# Shaping a nanobody against bacterial dihydrofolate reductase

The starting design is a nanobody set against bacterial dihydrofolate reductase. Every structure and change in binding described here is computed, with nothing measured in a laboratory.

Target sequence: MQISLIVAFTQNRVIGKNNQMPWHLPRDLAWFKRNTLNKPVIMGRKTFESIGRPLPNRSNIVLSRQPFVYEGVQWADSLQTALEFCRAAEEVMIIGGGELFKQSLPLADKLYLTEIQTALEGDTFFPEIDLDQWKIAEEEIVPADEKNAYACRFMVLEKIR

Starting nanobody: QWQLVESGGGLVQAGGSLRLSCTASGFTIGDYDVGWYRQTAGNEREWVAFIEREGDTFYADSVKGRFTISRDNAKNTVYLQMNSLKPEDTAVYYCAAKRSELSAGLHWGQGTPVTVSS

Numbering runs sequentially along each chain, without an antibody scheme. The binder's CDR3 loop places Leu102 in a hydrophobic patch formed by target Met21, Leu29, Phe32 and Ile51. In CDR2, Glu52 pairs with target Lys33, while Phe50 and Phe58 rest on target Arg53 and Pro56. Framework residues also take part, with Trp47 lying against target Arg53, Pro54 and Tyr70.

Each trial is compared with the parent sequence, the best design up to that point.

## D56S and E101L

Binder Asp56 has no stable contact, while Glu101 touches target Leu55 and forms a salt bridge with target Arg58. What happens when they become serine and leucine?

Predicted affinity falls, and the binder cannot be placed reliably. The lost salt bridge may contribute, but the two substitutions cannot be judged separately.

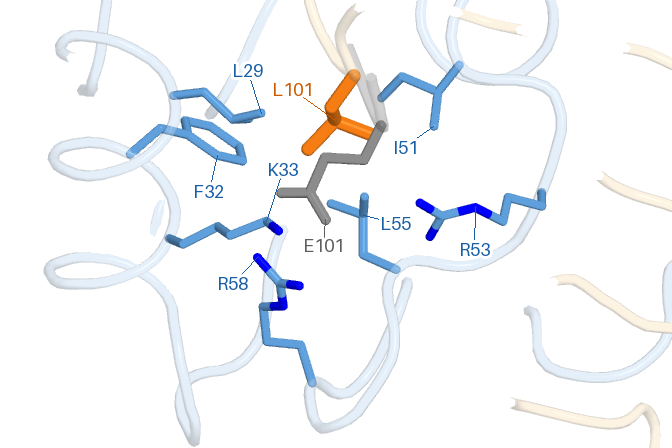
E101L is shown with the old side chain gray, the new one orange, and target residues including Leu55 and Arg58 blue. Throughout, dashed lines are the polar contacts of just the one model drawn; the discussion ignores those that don't recur across predictions.

## F50P and F58V

How do proline and valine fare in place of binder Phe50 and Phe58, which lie against target Arg53 and Pro56?

The pair is predicted to destabilize the complex, and no dependable pose emerges. Smaller side chains probably cover this target loop less well, and proline may disturb the binder's strand.

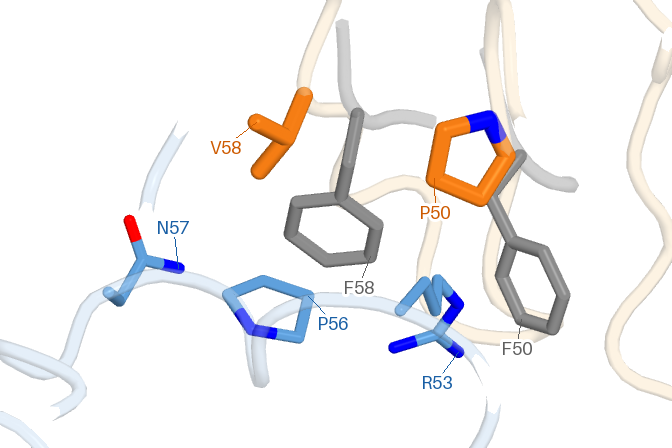
F58V and F50P appear beside target Arg53, Pro56 and Asn57.

## F58V and R99L

What if valine replaces binder Phe58, on target Pro56, while leucine replaces binder Arg99, on target His24?

Computed binding goes down, with the pose left uncertain. Two setbacks involving F58V suggest that the ring is useful, though neither isolates it.

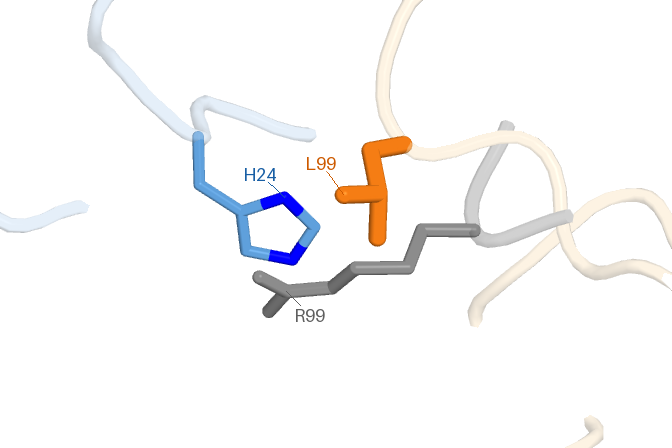
R99L is shown next to target His24.

## L102I

Binder Leu102 nestles among target Met21, Leu29, Phe32 and Ile51. What does its isomer, isoleucine, do there?

Predicted affinity is essentially unchanged, and the parent sequence stays. Ile102 meets the same four residues, and binder Arg53 gains a hydrogen bond to target His24. The patch appears to accept either branching pattern.

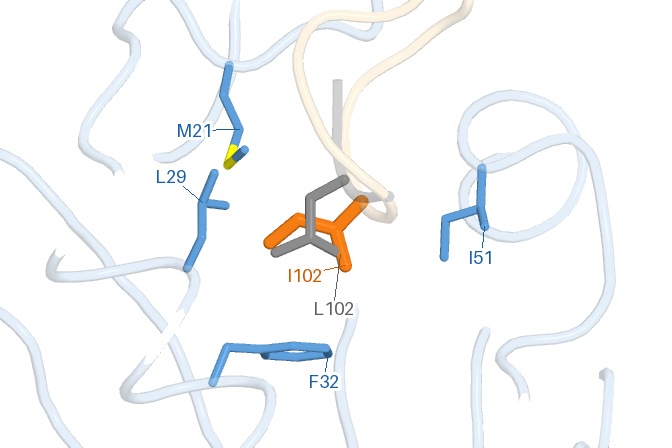
L102I sits among target Met21, Leu29, Phe32 and Ile51.

## L102D

And what follows when aspartate takes the place of binder Leu102 against those same target residues?

This variant is inferior by the score and has no trustworthy pose. The likely reason is the cost of stripping water from a carboxylate among nonpolar side chains that offer it no partner.

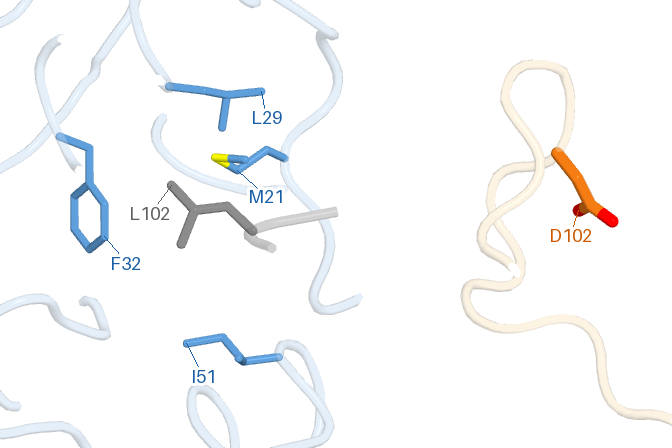
L102D is overlaid on the earlier pose, with target Met21, Leu29, Phe32 and Ile51.

## R53E and L102P

Binder Arg53 only grazes target His24, while binder Leu102 occupies the hydrophobic patch. What comes of glutamate at 53 and proline at 102?

Predicted affinity rises, and both substitutions enter the parent sequence. Glu53 makes no lasting contact, and Pro102 rests on target Phe32 and Ile51. Binder Glu101 leaves target Leu55 and Arg58 for a hydrogen bond with His24, and binder Lys98 trades a hydrogen bond to target Ile51 for packing against it. Proline may stiffen CDR3 while remaining nonpolar, although the charge reversal could also contribute.

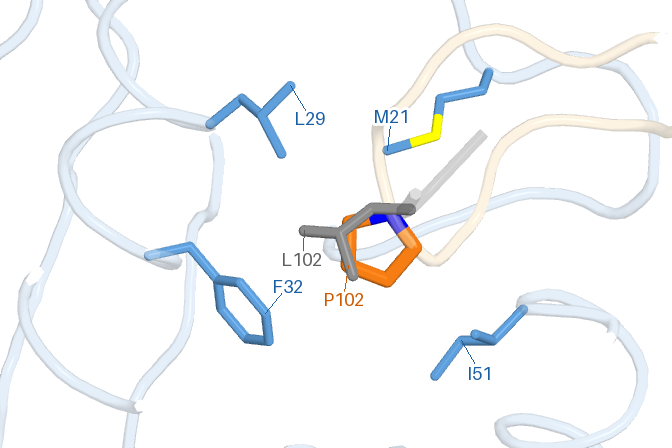
L102P is shown with target Met21, Leu29, Phe32 and Ile51.

## S100M and A104R

Binder Ser100 brushes target Leu29, and binder Ala104 lightly meets target Met21 and Ser50. What is the effect of lengthening them to methionine and arginine?

Computed binding goes down sharply. No reliable pose is available to explain it, but one or both side chains may be too large for the space.

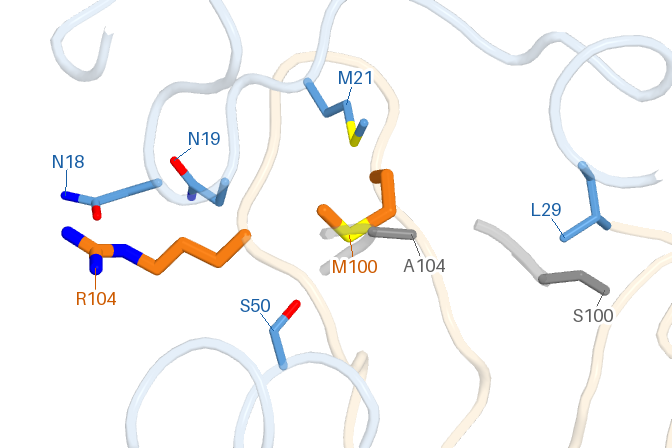
S100M and A104R are overlaid on the earlier pose near target Met21, Leu29 and Ser50.

## E52G, F58W and R99Y

Binder Glu52 forms salt bridges with target Lys33 and Arg53, while binder Phe58 and Arg99 touch target Pro56 and His24. How do glycine, tryptophan and tyrosine compare?

Together they are predicted to destabilize the complex. In a shifted pose, Gly52 hardly reaches target Arg53, Trp58 meets target Arg53, Pro54 and Glu71, and Tyr99 meets target His24, Pro26 and Leu29. Other binder acids pair with the two target bases, but framework Tyr37 and Glu44 lose their hold on target Gly52 and Arg45. The new contacts apparently fail to repay the losses.

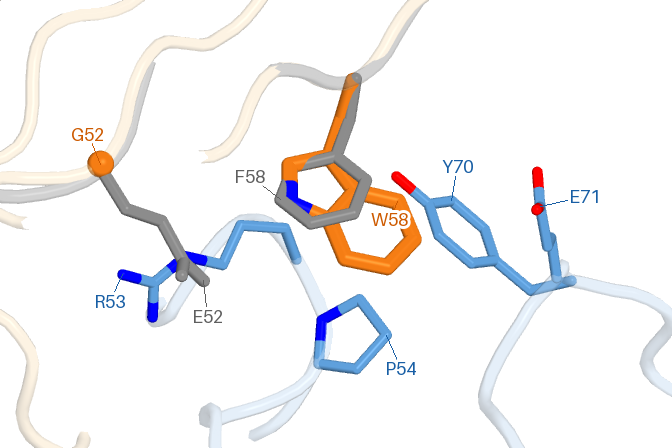
F58W and E52G appear near target Arg53, Pro54 and Glu71, with the old binder overlaid on the new pose.

## S100T, E101D and S103D

Binder Ser100 skims target Leu29, Glu101 hydrogen-bonds to target His24 and the Leu25 backbone, and Ser103 lies on target Met21. What results from threonine at 100 and aspartate at the other two?

Predicted affinity falls steeply, and the binder's placement is uncertain. The shorter Asp101 may miss its partners, and Asp103 may bring charge too near the target methionine.

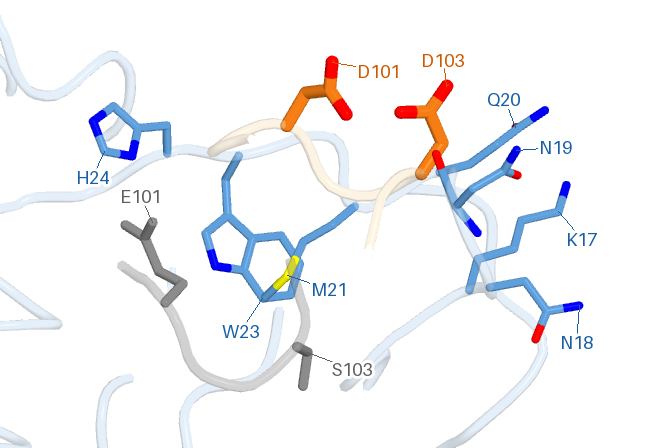
E101D and S103D are overlaid on the earlier pose beside target Met21, Trp23 and His24.

## F50P, E54D and R99Y

Binder Phe50 covers target Arg53, Glu54 pairs with target Lys33, and Arg99 leans on target His24. What if they become proline, aspartate and tyrosine?

The combination is inferior by the score. Pro50 and Asp54 keep those partners, but Tyr99 only skirts target Trp23, His24, Leu25 and Leu29. The binder shifts, gaining a salt bridge to target Lys147 while losing one to target Arg45, along with hydrogen bonds from its own Tyr37 and Glu101. That exchange may account for the decline.

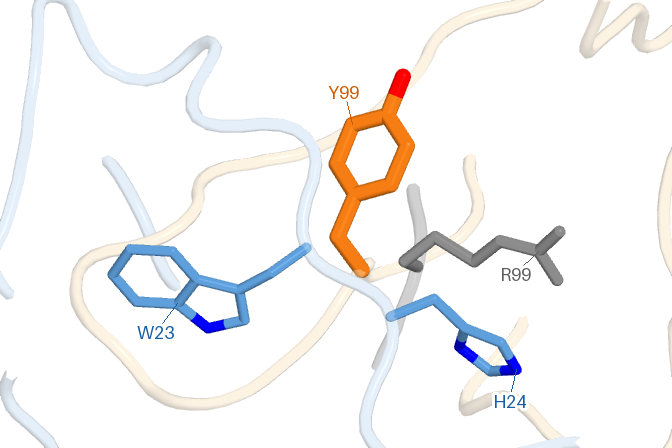
R99Y is shown beside target Trp23 and His24.

## F50I, S100N and P102N

Binder Phe50 contacts target Arg53, Ser100 just reaches target Leu29, and Pro102 sits on target Phe32 and Ile51. How does the design respond to isoleucine at 50 and asparagine at 100 and 102?

Computed binding goes down a long way. Ile50 and Asn100 lie against target Arg53 and Leu29, but Asn102 moves to target Met21, and binder Glu101 loses its hydrogen bonds to target His24 and Leu25. A polar residue at 102 plausibly suits the patch poorly, echoing L102D, though the other substitutions may share responsibility.

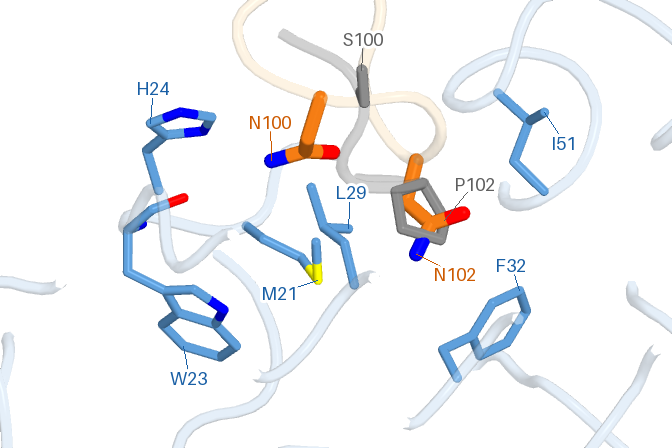
P102N and S100N appear with target Met21, Leu29, Phe32 and Ile51.

## F50P and S100N

With Pro102 left in place, what happens when binder Phe50, on target Arg53, becomes proline and binder Ser100, near target Leu29, becomes asparagine?

The pair is predicted to destabilize the complex greatly, leaving no credible pose. Both have appeared in earlier setbacks, so a disturbed strand, a crowded CDR3 or both could be responsible.

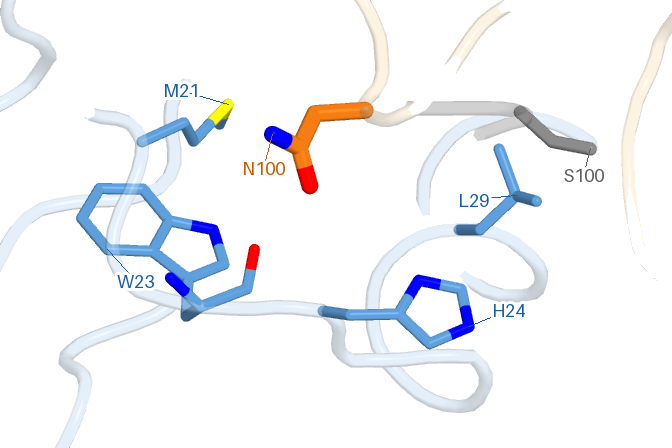
S100N is overlaid on the earlier pose near target Met21, Trp23, His24 and Leu29.

## K98V and L106Y

Binder Lys98 lies along target Ile51, and binder Leu106 has a glancing contact with target Glu49. What do valine and tyrosine bring?

Predicted affinity falls heavily, and the pose is unresolved. Valine may be too short to reach target Ile51, or changing both ends of CDR3 may reshape the loop.

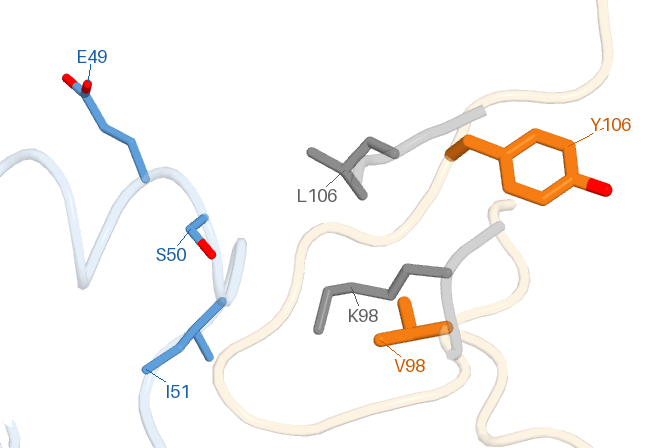
L106Y and K98V are shown by target Glu49, Ser50 and Ile51.

## E52D and E101L

Binder Glu52 bridges target Lys33 and Arg53, and binder Glu101 hydrogen-bonds to target His24 and Leu25. Where do aspartate and leucine leave the design?

It is far inferior by the score, with no convincing placement. The shorter acid may not span both target bases, and leucine's side chain cannot make hydrogen bonds, but their separate effects are unknown.

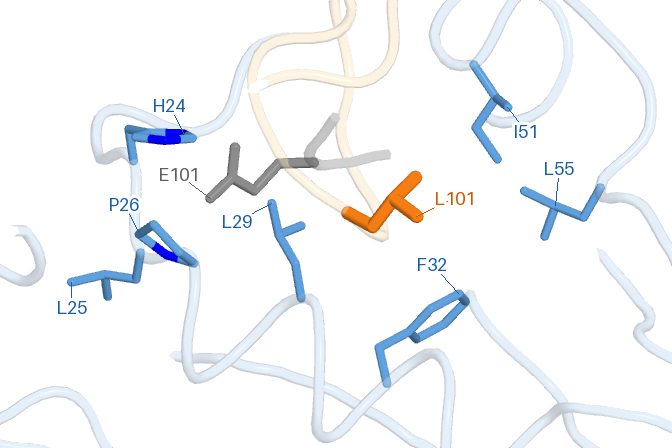
E101L appears with target His24, Leu25, Leu29 and Phe32.

## E54Q and E101T

What if glutamine replaces binder Glu54, paired with target Lys33, and threonine replaces binder Glu101, bonded to target His24 and Leu25?

Computed binding holds about level, so the parent sequence is kept. Gln54 only grazes target Lys33, while Thr101 touches target Met21 and hydrogen-bonds to the backbone of target Trp23. Binder Pro102 swaps target Ile51 for Leu29. The new contacts may offset the lost ones, and neither acid seems indispensable.

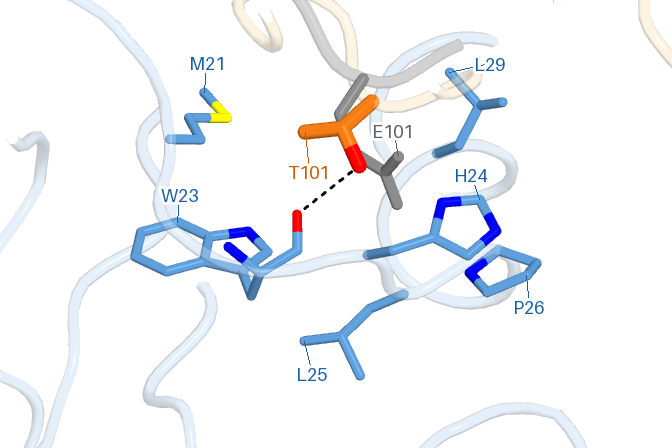
E101T is shown near target Met21, Trp23, His24 and Leu25.

## E54D, R99Y and E101Y

Binder Glu54 pairs with target Lys33, while binder Arg99 and Glu101 both contact target His24. How does aspartate at 54 fare alongside tyrosines at 99 and 101?

The trio is predicted to stabilize the complex and joins the parent sequence. Asp54 keeps the salt bridge, Tyr99 meets target Pro22, and Tyr101 settles against target Leu29, Phe32, Ile51 and Leu55 while hydrogen-bonding to target Arg53. The pose shifts, bringing binder Trp2 onto target His24 and binder Asp31 onto target Pro26 and Lys147, but breaking the salt bridge to target Arg45.

Tyr101 is a plausible contributor, offering a ring to the hydrophobic patch and a hydroxyl to its polar edge. The other two substitutions lost ground earlier, but in company with F50P, so the credit remains unsettled.

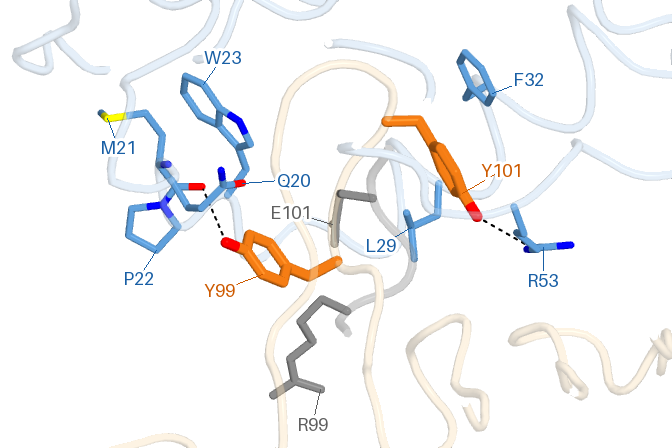
E101Y and R99Y appear with target Pro22, Leu29, Phe32 and Arg53.

## E53F

Binder Glu53 has no consistent partner on the target. What does phenylalanine do in its place?

Computed binding goes up, and the substitution is carried forward. Phe53 lies against target Leu29, Ala30 and Lys33, although binder Tyr99 leaves target Pro22. This gain belongs to a single substitution, probably because the ring covers nonpolar surface on the target helix, including the lysine's hydrocarbon stem.

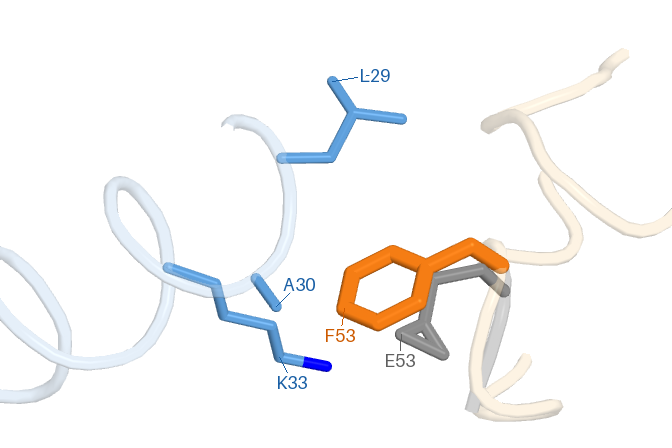
E53F is shown against target Leu29, Ala30 and Lys33.

## F53R and P102L

Binder Phe53 rests on that helix, while Pro102 now contacts target Thr47, Ile51 and Ile95 and makes a backbone hydrogen bond to target Ser50. What happens when the original arginine and leucine return?

Predicted affinity falls sharply, and the parent sequence stands. Binder Arg53 only brushes target His24, Pro26 and Leu29. Leu102 contacts target Met21, Phe32 and Ile51, while binder Tyr101 loses target Leu29. Uncovering the helix probably explains part of the drop, and leucine may fit less well beside Tyr101.

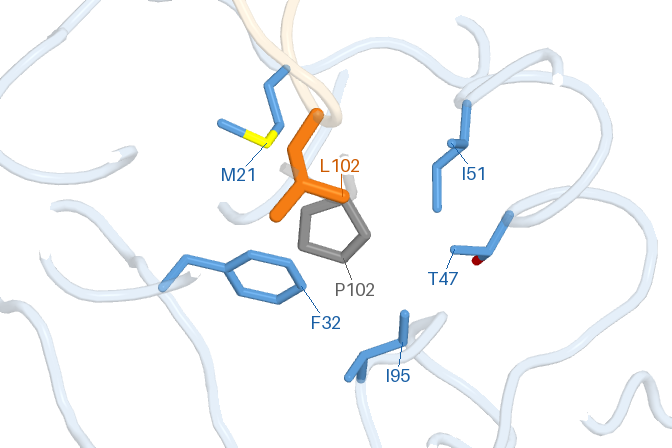
P102L appears among target Met21, Phe32, Thr47, Ile51 and Ile95.

## What does this target want from a binder?

The best design carries R53F, E54D, R99Y, E101Y and L102P relative to the start. It is far superior to the starting design by the score, and its interface is predicted with confidence.

Final nanobody: QWQLVESGGGLVQAGGSLRLSCTASGFTIGDYDVGWYRQTAGNEREWVAFIEFDGDTFYADSVKGRFTISRDNAKNTVYLQMNSLKPEDTAVYYCAAKYSYPSAGLHWGQGTPVTVSS

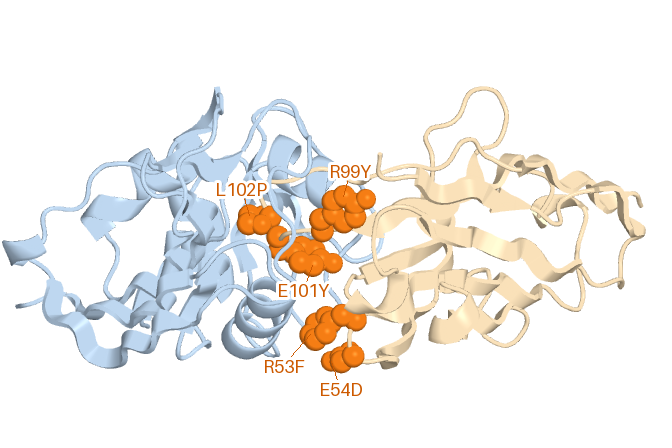
The final complex shows the target in pale blue, the binder in pale orange, and side chains that differ from the start as orange spheres.

The predictions favor nonpolar coverage of the surface around target Leu29, Phe32 and Ile51. The clearest evidence supports phenylalanine at binder position 53, against the helix. Tyrosine at 101 and proline at 102 cover the neighboring patch, though each arrived with other substitutions. In the starting context, leucine and isoleucine serve about equally at 102.

Around this core, the favored design sets acids against target bases: binder Glu52, Asp54 and Asp56 pair with target Lys33, binder Asp33 and Glu52 with target Arg53, and binder Asp31 with target Lys147. It also retains aromatic binder residues Tyr37, Trp47, Phe50 and Phe58 along the target loop from Gly52 to Pro56, and the long binder Lys98 against target Ser50 and Ile51.

The predictions argue directly against aspartate at binder position 102. On the weaker evidence of combined substitutions, they also discourage asparagine there, larger residues at 100 and 104, an acid at 103, shorter side chains at 52 and 98, and replacing the phenylalanines at 50 and 58.